A floppy, largely hydrophobic stretch of chain offers a binder no ready-made pocket: its backbone needs hydrogen-bond partners and its side chains need cover. The target here, a copper-binding protein from Pseudomonadota, presents such a stretch at its N-terminus, along with a methionine-rich patch bordered by charges.

Target: MKKMIVLIAALTLSAPLYAQPAAPAAAAASVMSDGVVRKIDTSTNKITLKHGPIANLDMPGMTMVFRVVSPTLLNNVKVGDTVKFRVEKINGAMTVMDIQPVK

Starting 93-residue minibinder: SIRKFVLEIRLGGYVFRFEFELEFDSEEEAERFEMKMQYMKWFFRQNPGDFERFMREMRESGWFDEEDMETLEMMRDEYRRLYREYERRLRRQ

The predicted pose of the binder on its target:
């Protein structure tokens, strides 16, 4: 349970920075990303991964919760496993399309 | 525990900056919210100010709970107020 104590919102001019790099074009969906399994929830078909960068999404490394495209993907991994995985955004939901342990 | 968070949304030469403090019952709850903040920062870098889409996607995913959604609603309301000011400034520029 959490409670908001303070919220301050302000609008300011953006200082000219060095440059705002353009977002790179989305990479092909065949790119595998690295991660470590932090939690598996078979009742809701979700997996929590501490992952490295996901190039096709221009996403830096973080820990987040993913849906899986098929519940059977969860059968091949355990909490603590180092994995390679592929993710796509399907109908707004970040979804693991393939996941496999790395020995 | 009390954690301070900052979200910056860049749009049209302006920065919409949100500073907020949340009180959590446990350090574990706070750490989980920090993960959500990292994702939120990424989303709003890709889709500046699109709170309606973000909230819809997070509700459908089941990752953000009702208290998280209440926090987002307060931030969205502040964003809407600042957006009207942003539009006024653009028209005067």
């Amino acid at each position: 349970m959490k409670k908001m104590i303070v919220l301050i919102a302000a609008l300011t001019l953006s200082a000219p920075l060095y440059a705002q790099p353009a977002a790179p074009a989305a990479a092909a969906a065949s790119v595998m990303s690295d991660g470590v399994v932090r939690k598996i929830d078979t009742s809701t078909n979700k997996i929590t991964l501490k992952h490295g960068p996901i190039a096709n999404l221009d996403m830096p490394g973080m820990t987040m919760v993913f849906r899986v495209v098929s519940p059977t993907l969860l059968n091949n991994v355990k909490v603590g496993d180092t994995v390679k995985f592929r993710v796509e955004k399907i109908n707004g939901a970040m979804t693991v399309m393939d996941i496999q342990p790395v020995k | 525990s009390i954690r301070k968070f900052v979200l910056e949304i860049r749009l049209g030469g302006y920065v919409f900056r949100f500073e907020f403090e949340l009180e959590f019952d446990s350090e574990e709850e706070a750490e989980r919210f920090e993960m959500k903040m990292q994702y939120m920062k990424w989303f709003f870098r890709q889709n500046p100010g699109d709170f309606e889409r973000f909230m819809r996607e997070m509700r459908e995913s089941g990752w953000f709970d009702e208290e998280d959604m209440e926090t987002l609603e307060m931030m969205r309301d502040e964003y809407r107020r600042l957006y009207r000011e942003y539009e006024r400034r653009l028209r005067r520029q």

Every structure and every effect on binding here is computed, not measured. The binder pairs its second strand with the target's N-terminal stretch, flanks it with its third helix, and meets the patch with its first two helices. Mutations are always in the binder, and each mutant is compared with its parent, the best design so far.

Q: Tell me if tryptophan in place of Tyr39, leucine in place of Glu57 and phenylalanine in place of Glu78 compromise binding.

A: Yes, predicted binding is severely compromised. In the parent, these helical residues respectively cover the target's methionine patch, form a salt bridge with its Lys89 and touch its Leu7 and Ala9. The mutant cannot be placed reliably, and no single mutation can be blamed.

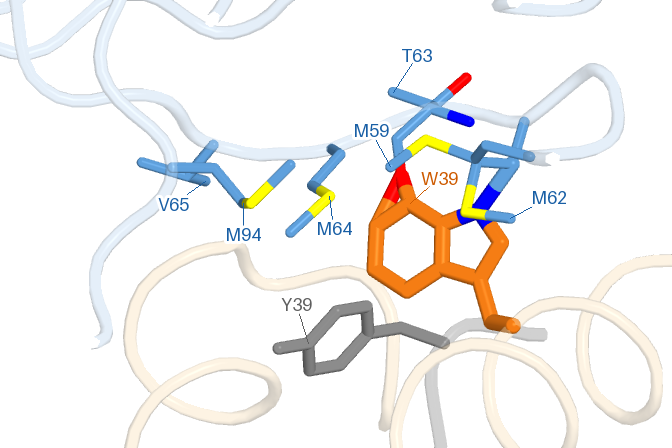
Tryptophan (orange) in place of Tyr39 (gray), with target residues including Met59, Met62, Met64 and Met94 in blue. These views use one predicted model apiece and draw its polar contacts as dashes; a bond that most other predictions lack is treated as absent in the text.

Q: Can you tell whether tryptophan in place of Phe20, tyrosine in place of Met35 and isoleucine in place of Gln38 damage the interface?

A: Yes, binding is predicted to suffer. Phe20, on the pairing strand, lies against target Met4 and Leu7, while the other two, on the first helix, meet target Thr63 and Met62. Larger rings may crowd these sites, but the new geometry is uncertain.

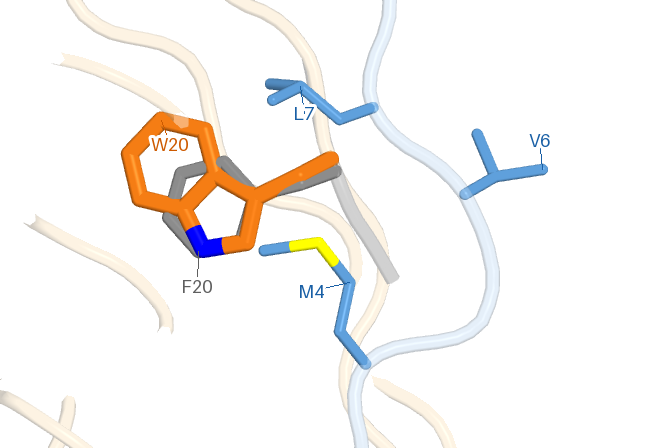
Tryptophan in place of Phe20, with target Met4, Val6 and Leu7.

Q: Can the mutant with isoleucine in place of Asp68 out-bind the parent?

A: No, it is predicted to fall far short. Asp68, on the third helix, forms a salt bridge with target Lys2. No dependable complex emerges with isoleucine, suggesting that the lysine needs this countercharge.

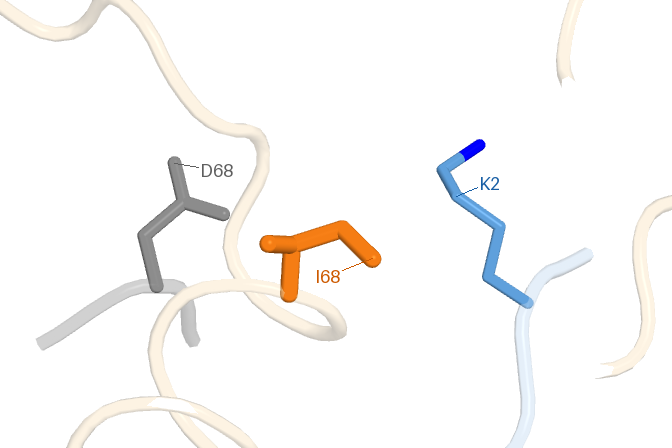
Isoleucine in place of Asp68, with target Lys2.

Q: Would you expect lysine in place of Glu57 to loosen the binder's hold?

A: Yes, the modelled hold loosens greatly. Glu57, on the second helix, pairs with target Lys89 and touches its Gly92. Reversing the charge probably turns attraction into repulsion, though the mutant's placement is unresolved.

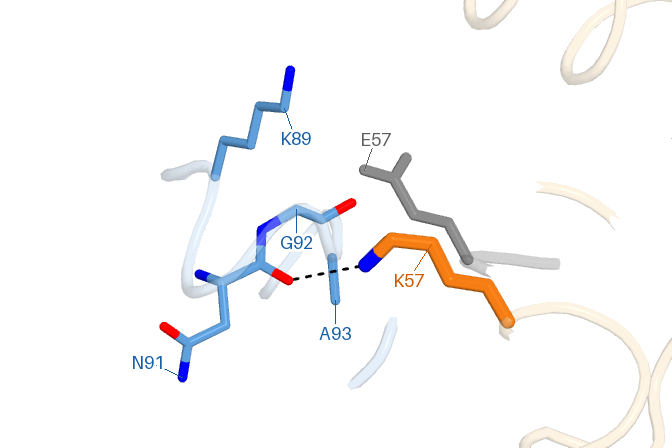
Lysine in place of Glu57, with target Lys89 and Gly92.

Q: Tell me if aspartates in place of Gly13 and Phe16, with isoleucine in place of Phe20, compromise binding.

A: No, predicted binding is intact, and the parent stays. Loop position 13 loses its backbone hydrogen bond to target Ser14, but Asp16 keeps contact with target Leu11 and bonds to the backbone there and at Thr12, perhaps compensating. Position 20 shifts from target Met4 and Leu7 to Val6.

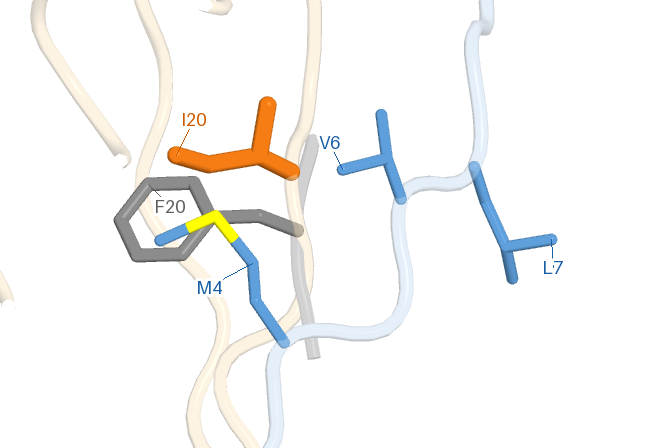
Isoleucine in place of Phe20, with target Met4, Val6 and Leu7.

Q: Do serine in place of Met35, aspartate in place of Trp63 and tryptophan in place of Leu82 damage the interface?

A: Yes, binding is expected to suffer badly. The original residues touch target Thr63, Met64 and Val65, and Ala9 and Ala10, respectively. Putting a charge where the loop's Trp63 covers hydrophobic side chains is a plausible cause, but there is no trustworthy structure to inspect.

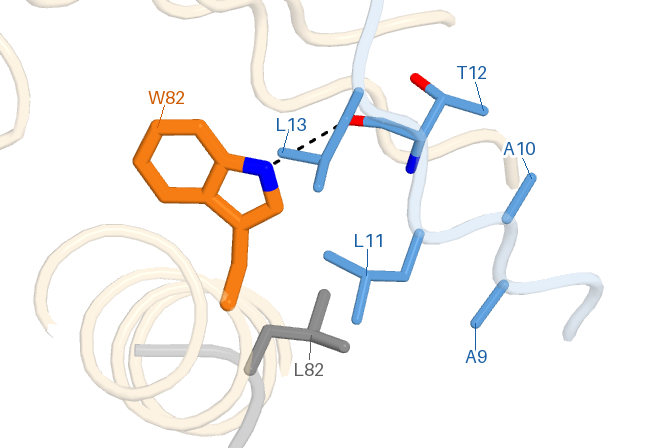
Tryptophan in place of Leu82, with target Ala9, Ala10 and Leu11.

Q: With asparagine in place of Val15 and tryptophans in place of Arg17 and Leu82, can the mutant out-bind the parent?

A: No, it falls short in the prediction. Both strand positions keep their backbone bonds, to target Thr12 and Ala10, while position 82 trades target Ala9 for Leu11. Packing is lost elsewhere, including between binder Tyr39 and target Met62, so the added bulk may disturb the wider fit.

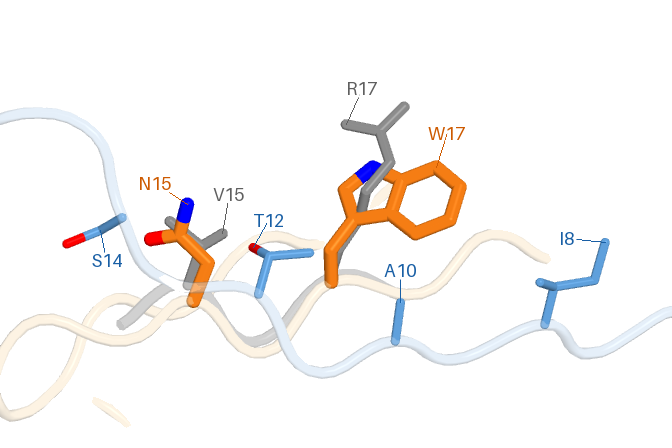
Asparagine in place of Val15 and tryptophan in place of Arg17, with target Ala10, Thr12 and Ser14.

Q: Would you expect isoleucine in place of Glu78 to loosen the hold?

A: Yes, the computed hold loosens. From the third helix, Glu78 spans target Leu7 and Ala9, whereas isoleucine reaches only Leu7. Binder Ser61 also loses its backbone bond to target Lys46. Reach may matter more here than hydrophobicity.

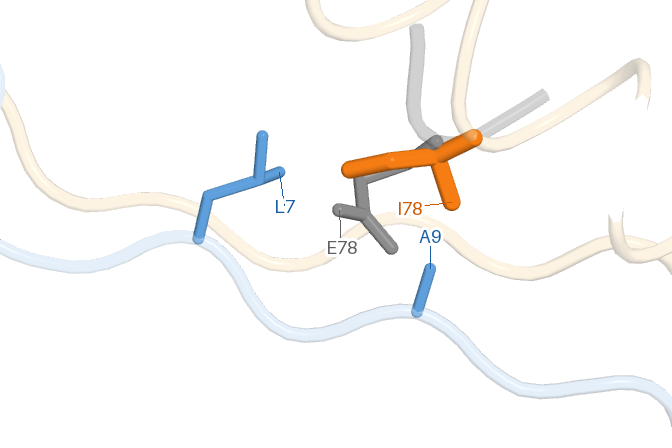
Isoleucine in place of Glu78, with target Leu7 and Ala9.

Q: Tell me if glutamine in place of Met35 and glutamate in place of Met74 compromise binding.

A: They don't; they strengthen predicted binding, and both are carried forward. Gln35 rests against target Thr63 as methionine does, while Glu74, on the third helix, only grazes target Met4, which Met74 contacts properly. These contacts do not explain the gain.

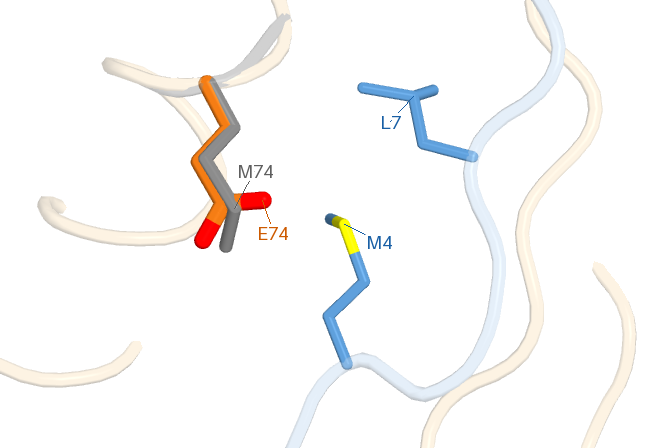
Glutamate in place of Met74, with target Met4 and Leu7.

Q: Can you tell whether methionine in place of Ser61 damages the interface?

A: It is predicted to benefit binding, and this mutant becomes the parent. The second-helix position keeps its backbone hydrogen bond to target Lys46 and now also reaches target Ala93 and Met94. The long, flexible side chain probably covers nonpolar surface that serine leaves open.

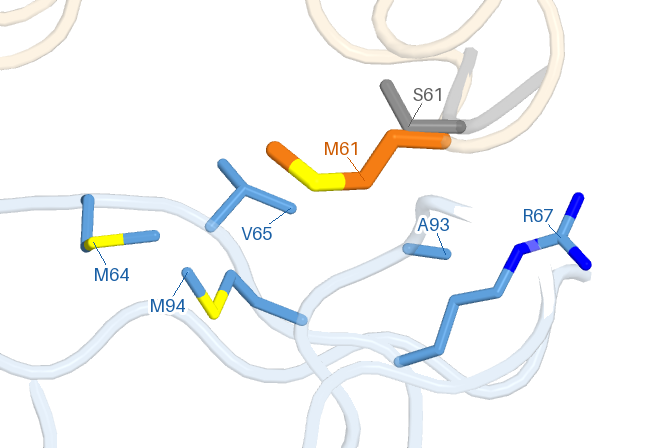
Methionine in place of Ser61, with target Ala93 and Met94.

Q: With methionine in place of Phe20 and lysines in place of Gln38 and Gln46, can the mutant out-bind the parent?

A: Yes, it is predicted to, and all three are kept. On the first helix, binder Lys46 turns a glancing contact with target Asp58 into a salt bridge, and Lys38 adds a hydrogen bond to the backbone of target Gly61. Met20 retains target Leu7 but lets go of Met4. The polar additions plausibly help, though none is tested alone.

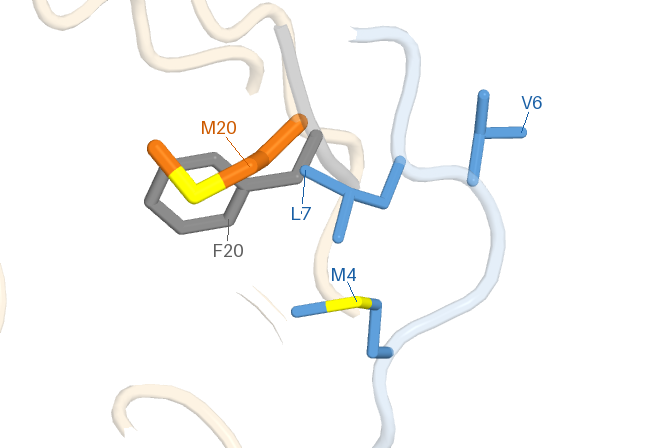
Methionine in place of Phe20, with target Met4, Val6 and Leu7.

Q: Would you expect glutamate in place of Arg10, glutamine in place of Lys38 and isoleucine in place of Thr71 to loosen the hold?

A: Yes, the modelled hold loosens. Each gives up a hydrogen bond, to target Ser14, Gly61 and Lys2 respectively. Ile71, on the third helix, settles against target Lys2 and Met4, apparently without making up the difference.

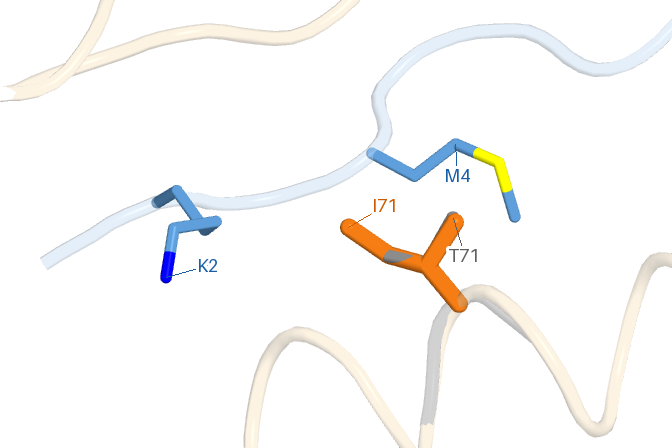
Isoleucine in place of Thr71, with target Lys2 and Met4.

Q: Tell me if glutamine in place of Lys46, phenylalanine in place of Met61 and tyrosine in place of Trp63 compromise binding.

A: Yes, predicted binding is heavily compromised. The salt bridge from position 46 to target Asp58 disappears, and Phe61 leaves target Ala93 and Met94 for target Lys46, Val65, Phe66 and Arg67. Tyr63 preserves the tryptophan's contacts, making the other two likelier suspects.

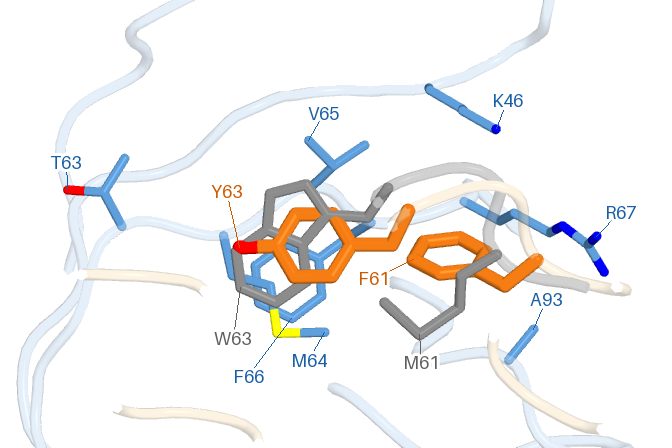
Phenylalanine in place of Met61 and tyrosine in place of Trp63, with target Lys46, Met64, Val65 and Arg67.

Q: Does isoleucine in place of Thr71, on its own, damage the interface?

A: No, binding is expected to hold, and the parent stays. A hydrogen bond to target Lys2 gives way to packing against it and Met4, while binder Glu29 gains a salt bridge to that lysine. The earlier loss with Ile71 therefore probably involves the mutations at Arg10 or Lys38.

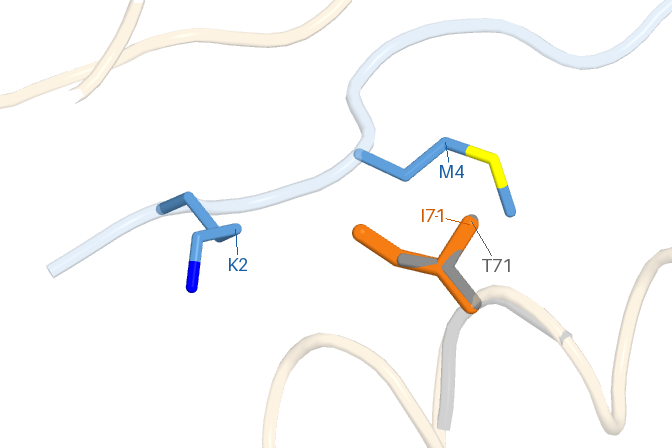
Isoleucine in place of Thr71, with target Lys2 and Met4.

Q: Can the mutant with tyrosine in place of Phe43 out-bind the parent?

A: No, the prediction is a tie, so phenylalanine remains. Either ring on the first helix only brushes target Lys89, and the added hydroxyl finds no steady partner on the target.

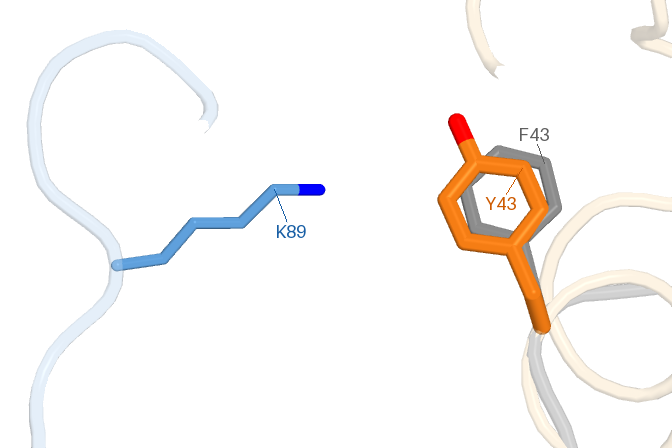
Tyrosine in place of Phe43, with target Lys89.

Q: Would you expect glutamate in place of Arg92 to loosen the hold?

A: No, the computed hold is essentially unchanged, and arginine remains. Neither residue makes lasting contact with the target from the end of the third helix, which probably explains why this charge reversal is tolerated.

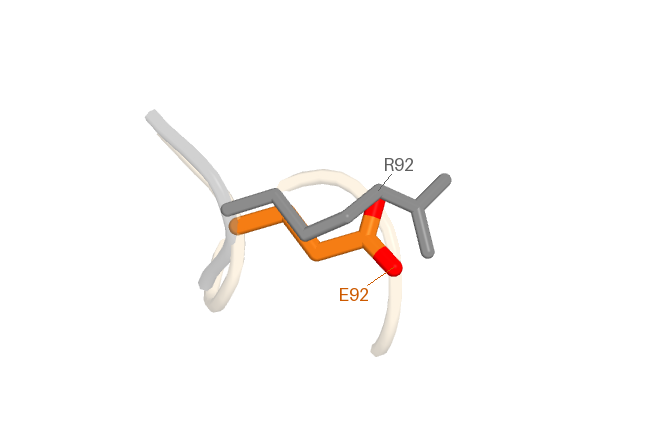
Glutamate in place of Arg92, with no target residue near enough to draw.

Q: Tell me if aspartate in place of Glu23 and methionines in place of Arg45 and Asp68 compromise binding.

A: Yes, predicted binding drops sharply. Asp23 preserves strand pairing with target Lys3 and contact with its Ile5. However, Met45 gives up a salt bridge and a hydrogen bond to target Asp58, and Met68 touches target Lys2 without balancing its charge. The lost charge pairs are the likely cause, consistent with the isoleucine result at position 68.

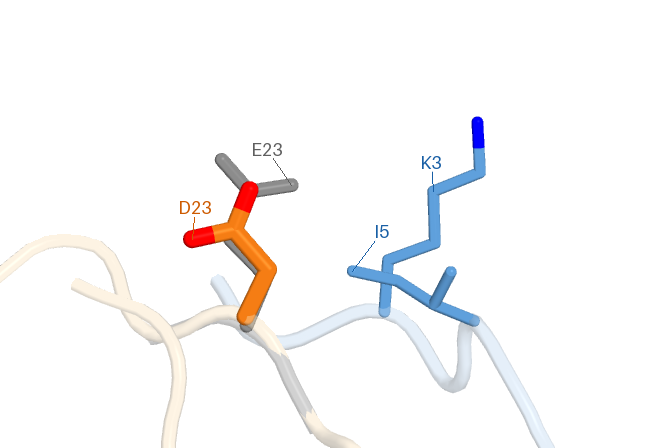
Aspartate in place of Glu23, with target Lys3 and Ile5.

Q: Do valine in place of Tyr39, isoleucine in place of Met61 and leucine in place of Glu74 damage the interface?

A: Yes, modelled binding suffers greatly. Val39 keeps target Met62 and Met64 but loses Met59 and Met94, and Ile61 loses target Ala93 and Met94. Leu74 touches target Met4, as Glu74 does in this parent. The branched residues at 39 and 61 seem too short to cover the patch.

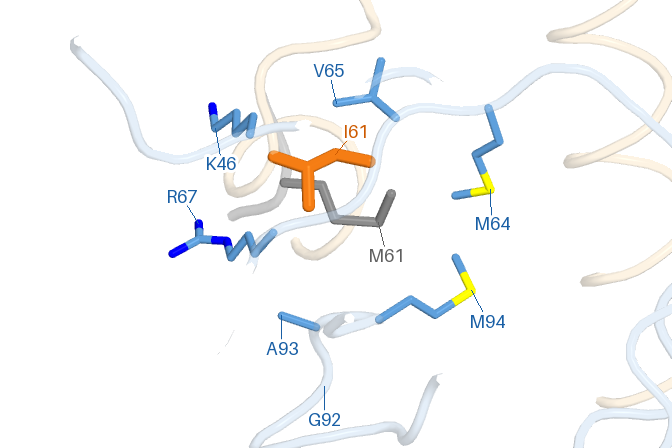
Isoleucine in place of Met61, with target Lys46, Ala93 and Met94.

The best design overall, predicted to bind far better than the start, carries Met20, Gln35, Lys38, Lys46, Met61 and Glu74.

Final binder: SIRKFVLEIRLGGYVFRFEMELEFDSEEEAERFEQKMKYMKWFFRKNPGDFERFMREMREMGWFDEEDMETLEEMRDEYRRLYREYERRLRRQ

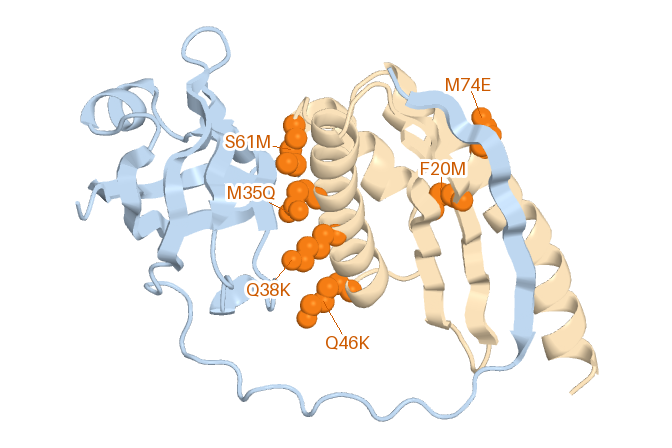
The final complex, with the target pale blue, the binder pale orange and the changed side chains as orange spheres.

The predictions favor a binder strand, roughly positions 13 to 25, that pairs with the target's N-terminal backbone, together with matched charges: Asp68 for target Lys2, Glu57 for target Lys89, and Arg45 and Lys46 for target Asp58. Binder Lys38 adds a bond to the target's backbone, though the evidence for all three basic residues comes from combined mutations. At the methionine patch, the favored design has large aromatics at 39, 42 and 63 and a flexible methionine at 61. The predictions argue against removing or reversing those paired charges, putting short branched residues at 39, 61 or 78, and assuming that extra hydrophobic bulk improves the fit.